Designing a minibinder against a WbqC family protein

The target is a WbqC family protein from an unclassified Curvibacter, and the sequence may represent just one domain.

Target sequence: MKRVALMQPYLYPYLGYFQLMHHADVWISHDDVQFTKGWSNKNRVWDGQQAKHFSLPLRAASSKALIKERQLVDLKKFSTHQLADLHRMYRQHPYFDEVYSYLSMLWQEHADDQQLSAFLHHTLFDLARQLGLACQFLVASDTGWGGEHHAQDRVLAICTQAGASHYINAPGGRALYEPGAFQARGMHLGFLRPVLRPFPQPRAGQEDFGLSIIDTLFNLGFEQTRTEVTLGAIEWVTN

Starting binder, 77 residues: EEYDDDSGDNDEKDLENPNVLLLSEKQLKKLFGEEFRQDQGPYWMELTKREDENGDPLWKVRFPSVEVAEVFKKILQ

The two are predicted to dock like this:
Amino acid sequence: MKRVALMQPYLYPYLGYFQLMHHADVWISHDDVQFTKGWSNKNRVWDGQQAKHFSLPLRAASSKALIKERQLVDLKKFSTHQLADLHRMYRQHPYFDEVYSYLSMLWQEHADDQQLSAFLHHTLFDLARQLGLACQFLVASDTGWGGEHHAQDRVLAICTQAGASHYINAPGGRALYEPGAFQARGMHLGFLRPVLRPFPQPRAGQEDFGLSIIDTLFNLGFEQTRTEVTLGAIEWVTN
Amino acid sequence: EEYDDDSGDNDEKDLENPNVLLLSEKQLKKLFGEEFRQDQGPYWMELTKREDENGDPLWKVRFPSVEVAEVFKKILQ
């Protein structure tokens, strides 16, 4: 039995994204699909009053450019400014010191990254390891898998080449996939049902569990977040 | 070489993106049922509350991909 997840990388996803990784034996970054404007290079944190976006700065490119084709500009400036913002926004949160120190060190280590996907992978995979996630990480563009297939056919091809018995995806993926196509390949299809528990936070009564994992970390710390990523269940499609 | 770092804080420009839909409360309830009725989900997409020209609730929904947005657009047709 081999559970494979194939997901677009994006900037510091919400807690539920990591819950999917918990259920995977192999997690594959789908970096060779079209970049999603307003999504792939950005996320949201809480500034004390409302959700505030933060975005990796990118060189201009075709609207059809793949995630792996997008290039960063001025990553060091982004890192300096974003760390200053996080200091201001989160310095009173219970786990500020450990999380801020972690982010500062990691972003400094990768400050010279030139490609969007490189920075996304470095930050995503490192954090997943810090959260105790044991799945094997692969990058689709490095595998040569999928060939000239697109959409569902590409997913099926990649899963077959990866040796998957089970394909699992995020909740939004329910709209994309026909169970019959997976069944025809002898493959089970499942979707994460996230479990996002309330936790003490300075914005009591204004919880937003769709914020970046960065917000979760500042509120819970690494130790408790490791527990939270083990929650959730895979809902297997029957018939 | 021009920056392509549109933050998505510009509502007019966001509505031009193919992964963004402007949905009524009725449409959201049709698509997401109980998750939307709780006024806090689903969390795998971004919801921003707005109003239409008559002051009735309207939501800007940013989906994680154009492919996902197109599927929901077809369901609503």
């Amino acid at each position: 039995m081999k559970r494979v997840a194939l997901m677009q990388p994006y900037l510091y996803p919400y807690l539920g994204y990591f819950q999917l990784m918990h259920h995977a034996d192999v997690w594959i970054s789908h970096d060779d699909v079209q970049f999603t404007k307003g999504w792939s290079n950005k996320n949201r944190v809480w500034d004390g009053q409302q959700a505030k976006h933060f975005s990796l700065p990118l060189r201009a490119a075709s609207s059809k450019a793949l995630i792996k084709e997008r290039q960063l500009v001025d990553l060091k400036k982004f890192s300096t400014h974003q760390l200053a913002d996080l200091h201001r926004m989160y310095r009173q949160h219970p786990y500020f010191d450990e999380v801020y120190s972690y982010l500062s060190m990691l972003w400094q280590e990768h400050a010279d990254d030139q490609q969007l996907s490189a920075f996304l992978h470095h930050t995503l995979f490192d954090l997943a390891r810090q959260l105790g996630l044991a799945c094997q990480f692969l990058v689709a563009s490095d595998t040569g898998w999928g060939g000239e297939h697109h959409a569902q056919d590409r997913v099926l091809a990649i899963c077959t080449q990866a040796g998957a018995s089970h394909y699992i995806n995020a909740p939004g993926g329910r709209a994309l996939y026909e169970p019959g196509a997976f069944q025809a390949r002898g493959m089970h299809l499942g979707f994460l049902r996230p479990v996002l528990r309330p936790f003490p936070q300075p914005r009591a009564g204004q919880e937003d569990f769709g914020l970046s994992i960065i917000d979760t970390l500042f509120n819970l710390g690494f130790e408790q977040t490791r527990t939270e990523v083990t929650l959730g269940a895979i809902e297997w499609v029957t018939n | 070489e021009e920056y392509d770092d549109d933050s998505g804080d510009n509502d007019e420009k966001d509505l031009e993106n193919p992964n963004v839909l402007l949905l009524s409360e009725k449409q959201l309830k049709k698509l997401f049922g109980e998750e939307f009725r709780q006024d806090q989900g689903p969390y795998w997409m971004e919801l921003t509350k707005r109003e239409d020209e008559n002051g009735d609730p309207l939501w800007k929904v940013r989906f994680p991909s154009v492919e996902v947005a197109e599927v929901f657009k077809k369901i609503l047709q």

The target's site includes a loop around W39, strands bearing R44 and H53, and a helical stretch from P171 to L176. All structures and outcomes here come from computation rather than experiment. Each candidate is compared with the baseline, the best design so far.

1. Problem: What does R62F, in the binder's third strand, do? Solution: The candidate ranks lower. Arginine lies against target G38 and W39, close to the like charge of K42. Phenylalanine removes that charge and meets target W39 and H53, but the pose shifts, and binder Y43 leaves target Y14 and L196. Those losses may outweigh any electrostatic relief.

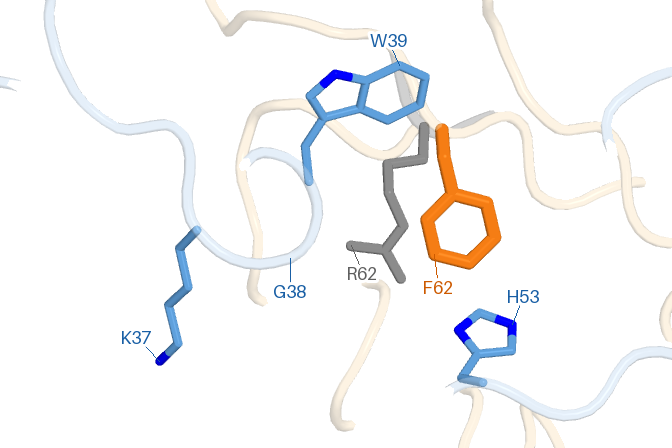
R62F beside target K37, G38, W39 and H53, with the old side chain gray, the new one orange and target residues blue. Each close-up shows one of several predicted models, with close polar atoms joined by dashes; the description keeps to bonds found in a majority of the models.

2. Problem: How does E1D/G8D/W44Y fare? Solution: It ranks far lower. At the binder's tip, the shorter D1 loses a salt bridge to target R59, while D8 finds no stable partner. In the second strand, W44 rests on target P171 and G172, whereas tyrosine meets W39, R44 and H53 in an altered pose. No single edit can be blamed.

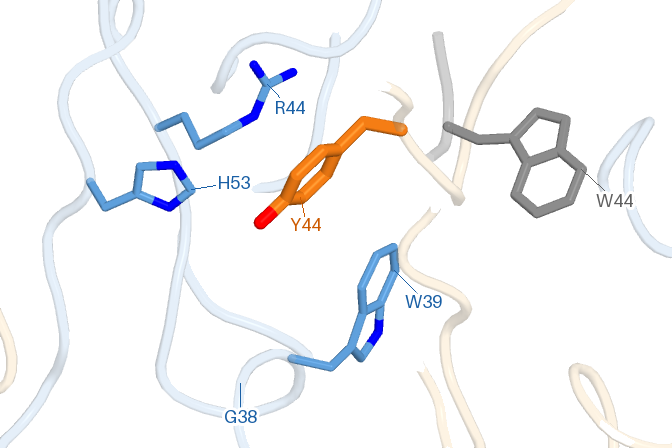
W44Y with target G38, W39, R44 and H53, the old binder laid onto the new pose.

3. Problem: What follows from the loop edit P42E? Solution: It is predicted to be beneficial and becomes the baseline. Proline has no lasting contact, but glutamate lies against target Y14, P171 and G172, hydrogen-bonding to Y14 and the G172 backbone. The binder repositions, bringing its W44 onto target W39, K42 and N43. A flexible hydrogen-bond acceptor seems to suit this spot.

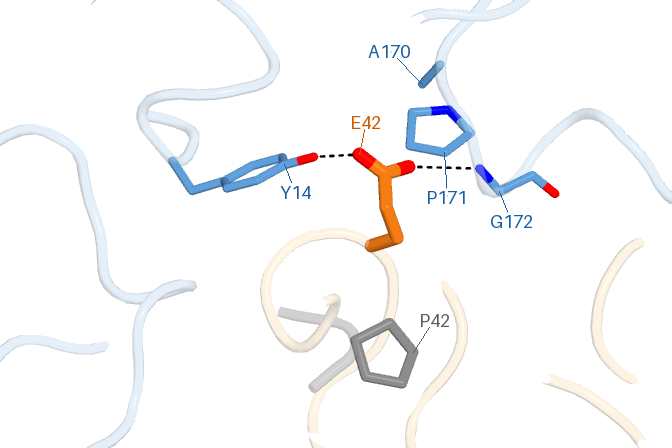
P42E with target Y14, A170, P171 and G172, the old binder laid onto the new pose.

4. Problem: Where does E2L/E42N/W44Q rank? Solution: Lower than the baseline. Binder L2 keeps the hydrogen bond to target A60, which uses only backbone atoms. N42 touches target G172 without glutamate's hydrogen bonds, and Q44 retains only W39 from tryptophan's broad footprint. Either reduction could matter.

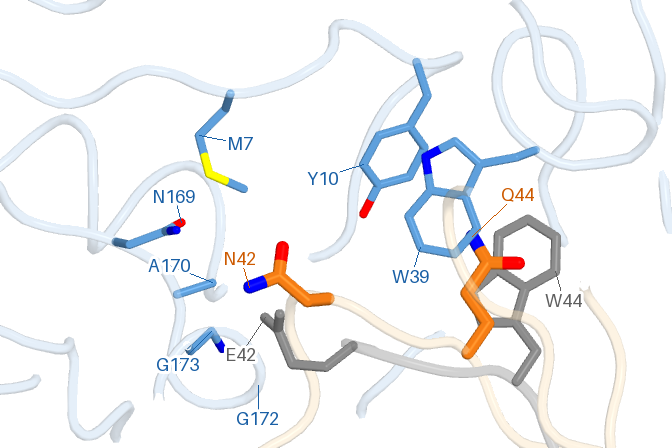
E42N/W44Q among target residues including Y10, W39, A170 and G172.

5. Problem: What is the effect of W44E alone? Solution: The edit is predicted to be deleterious. Glutamate forms a salt bridge with target R44 but gives up the indole's packing on W39, K42 and N43. Binder E42 also loses target Y14. One charge pair apparently cannot replace a large ring's surface.

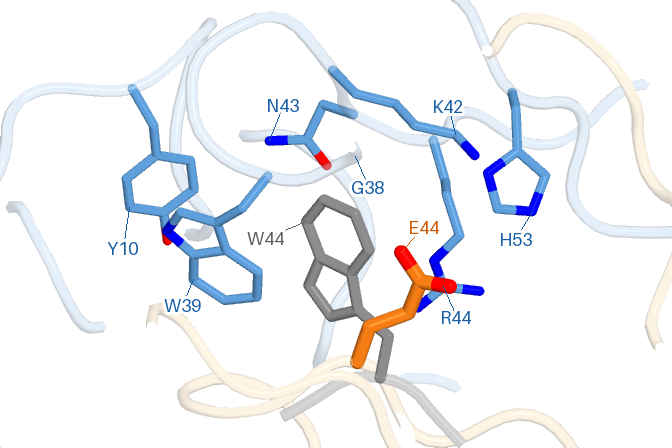
W44E among target residues including W39, K42, N43 and R44.

6. Problem: How does E46N, in the second strand, compare? Solution: It is far inferior by the score. Binder E46 has no consistent contact in this baseline, and asparagine adds a backbone hydrogen bond with target R44, so the local contacts do not explain the drop. The effect may be indirect, since binder E42 loses its hydrogen bond to target Y14 and its packing on P171 and G172.

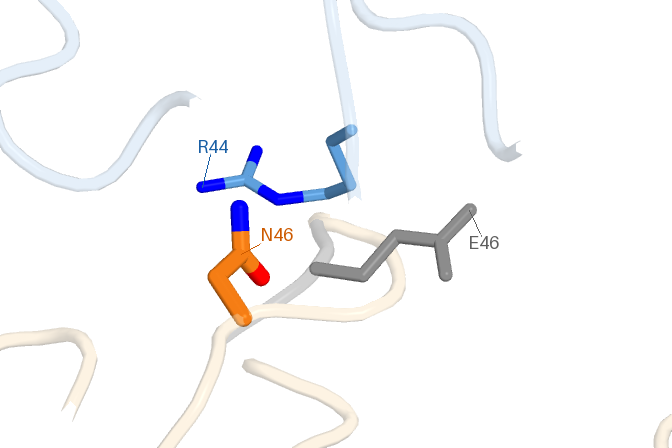
E46N with target R44, the old binder laid onto the new pose.

7. Problem: What happens with G41M/E42D/F72W? Solution: The candidate ranks lower. Binder M41 packs against target Y14, L196, F209 and G210, far more contact than glycine makes. D42 preserves glutamate's hydrogen bonds, and W72, in the third helix, sits more fully on target A175. Binder E67 loses target L176, but the otherwise richer contacts leave the result unexplained.

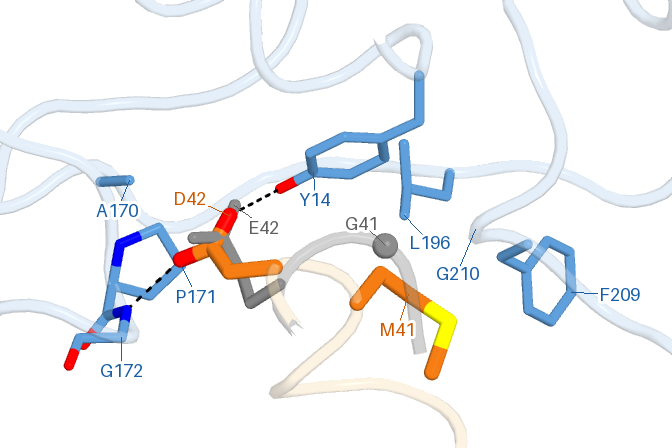
G41M/E42D with target Y14, A170, P171, G172, L196, F209 and G210.

8. Problem: How do the loop edits D39N/E42L/S65V perform? Solution: Together they are predicted to be deleterious. Binder N39 and V65 only graze the target. L42 still touches target G172, but its hydrocarbon side chain cannot make glutamate's hydrogen bonds, a plausible cost that this combination does not isolate.

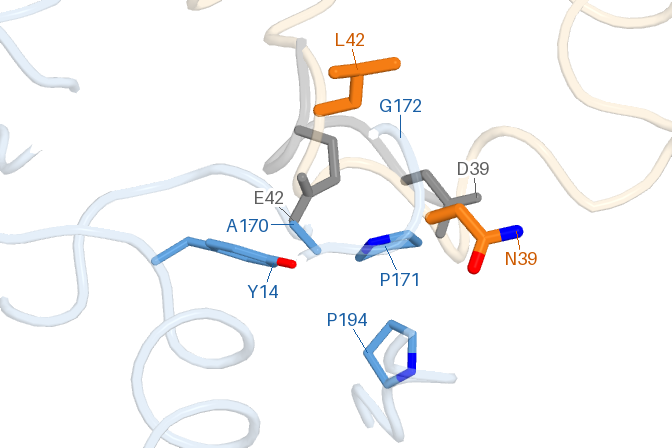
D39N/E42L with target Y14, A170, P171, G172 and P194.

9. Problem: What does E1D/Q38E/E42F do? Solution: It ranks far lower. Binder positions 1 and 38 have little contact before or after. F42 keeps none of glutamate's contacts, and the shifted pose takes binder W44 off target W39, K42 and N43. Disruption at both 42 and 44 probably contributes.

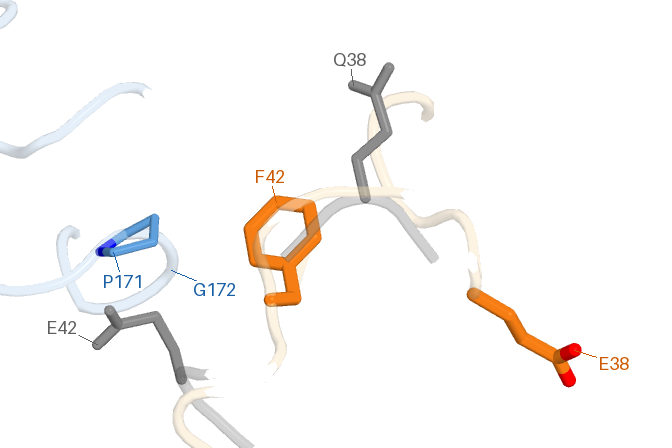
Q38E/E42F with target P171 and G172, the old binder laid onto the new pose.

10. Problem: How does D6Y, in the N-terminal loop, fare? Solution: It is predicted to be neutral, and the baseline stays. Aspartate only brushes target N41, K42 and S55, and tyrosine only S55. With so little engagement, this position seems to tolerate very different chemistry.

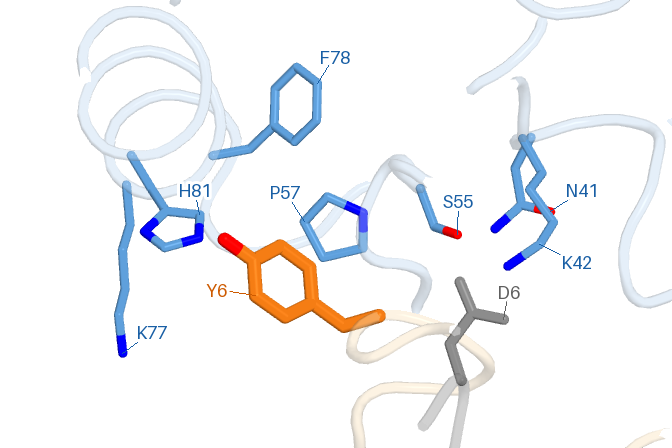
D6Y among target residues including N41, K42 and S55.

11. Problem: Where does Q38G/D39E/E67Y rank? Solution: It ranks higher, and all three edits are carried forward. Binder G38 and E39 remain peripheral. In the third helix, E67 lies on target L176, whereas Y67 reaches A151, a small nonpolar surface suited to a ring. Binder V71 picks up target L176 and binder W44 adds Y10, while binder E42 trades Y14 and P171 for A170. The credit cannot be divided among the edits.

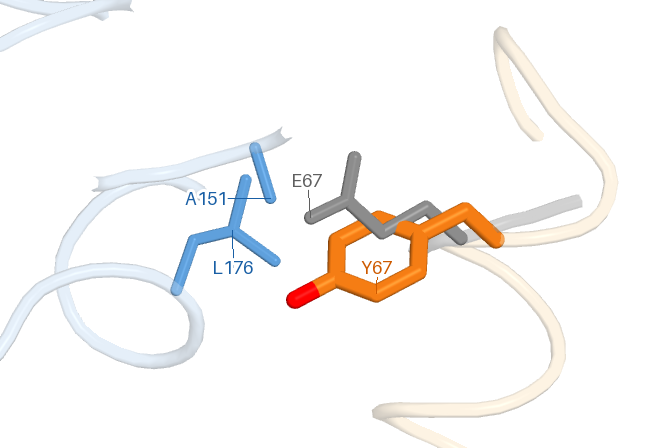
E67Y with target A151 and L176.

12. Problem: What follows from W44E/E46N/P64S? Solution: The candidate is far inferior by the score. In this baseline, binder E46 forms a salt bridge with target R44 and a hydrogen bond with H53, and asparagine loses both. E44 meets those two residues but sheds most of tryptophan's packing. S64 keeps proline's contacts and adds a backbone hydrogen bond to target Q8. The first two edits, each unfavorable alone, are the likely causes.

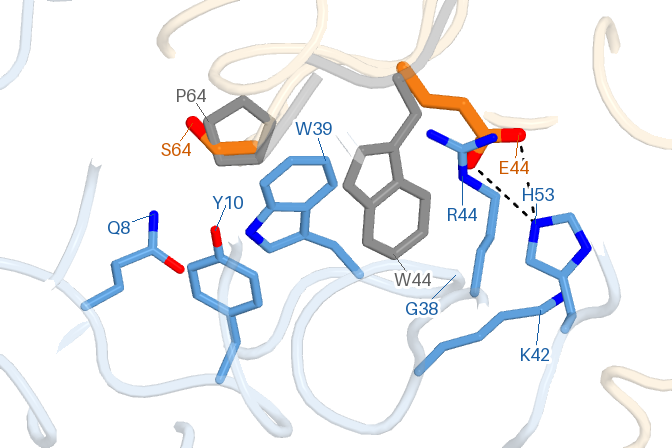
W44E/P64S among target residues including Q8, Y10, W39, R44 and H53.

13. Problem: How does E46N/V68L/V71A compare? Solution: It ranks far lower, with a changed pose. The neutral N46 lies on target W39 instead of pairing with R44 and H53. On the third helix, L68 keeps target L176, but the small A71 scarcely reaches A175 and L176. Lost charge and thinner packing may both count.

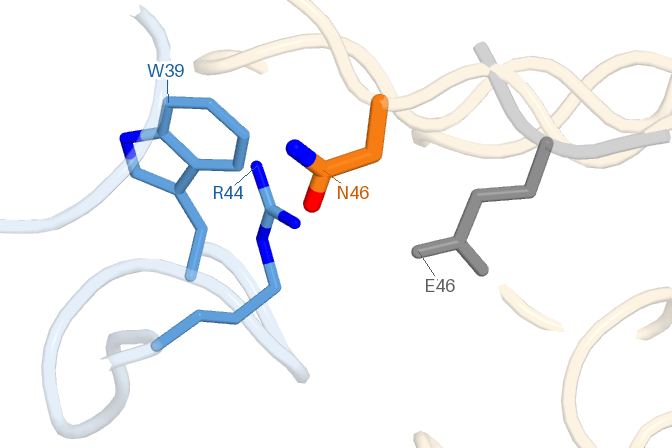
E46N with target W39 and R44, the old binder laid onto the new pose.

14. Problem: What is the effect of E46N/V66I/Y67E? Solution: The combination is predicted to be strongly deleterious. Binder N46 again lacks the salt bridge and hydrogen bond, I66 merely skims target Q34 and T36, and E67 returns from target A151 to L176. Every candidate carrying E46N falls sharply, which points to that edit.

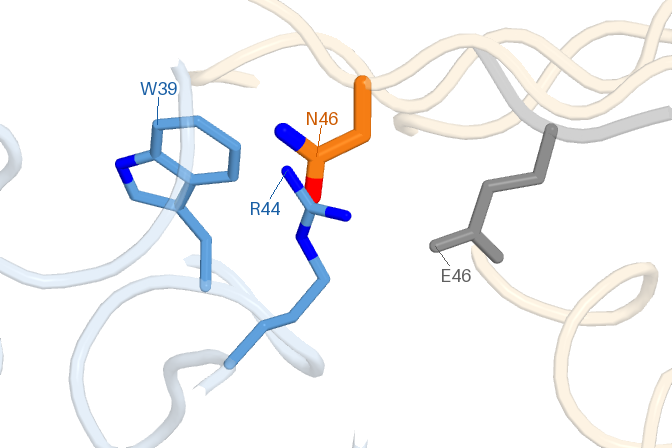
E46N with target W39 and R44, the old binder laid onto the new pose.

15. Problem: What does the loop edit P64W do? Solution: It ranks lower. Tryptophan keeps the backbone hydrogen bond to target T36 and the packing on W39, and adds G172. However, binder E42 loses its hydrogen bond to target G172, and binder E46 its salt bridge to R44. The bulk may unsettle these other contacts.

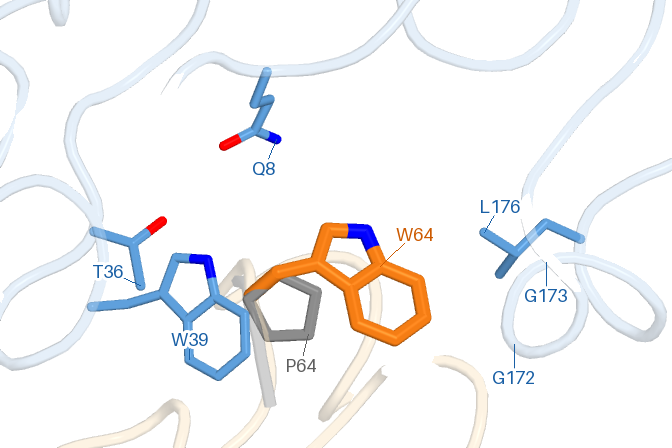
P64W with target Q8, T36, W39, G172, G173 and L176.

The best design is candidate 11, carrying Q38G/D39E/P42E/E67Y. It ranks far higher than the start, and its interface is predicted with confidence.

Final sequence: EEYDDDSGDNDEKDLENPNVLLLSEKQLKKLFGEEFRGEQGEYWMELTKREDENGDPLWKVRFPSVYVAEVFKKILQ

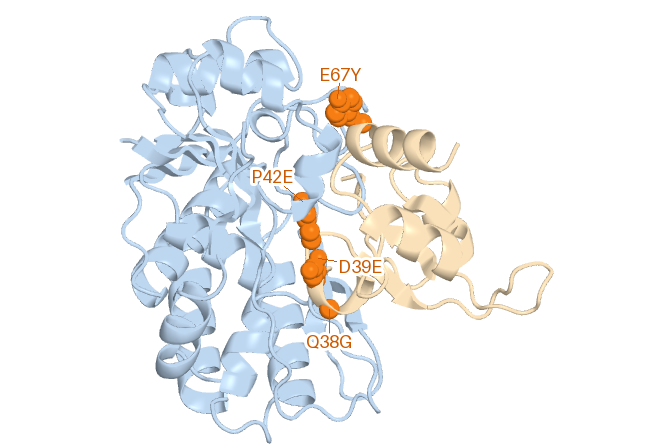
The whole final complex, with the target pale blue, the binder pale orange and side chains that differ from the start as orange spheres.

The predictions favor a binder centered on three residues: glutamate at 42, hydrogen-bonding to the target's G172 backbone; tryptophan at 44, spread over target Y10, W39 and K42 to R44; and glutamate at 46, paired with target R44 and H53. Binder R62 and P64 support this core at target W39. Valines at 68 and 71 and phenylalanine at 72 cover target A175 and L176, while tyrosine at 67 reaches A151, though its benefit is not isolated. At the binder's N-terminus, acidic E1 and D4 meet target R59 and R70.

The predictions argue most strongly against asparagine at 46, and also against glutamate at 44, phenylalanine at 62 and tryptophan at 64. Every replacement of E42 ranks lower too, although always alongside other edits. Added contacts appear to be of little use when they displace the core interactions.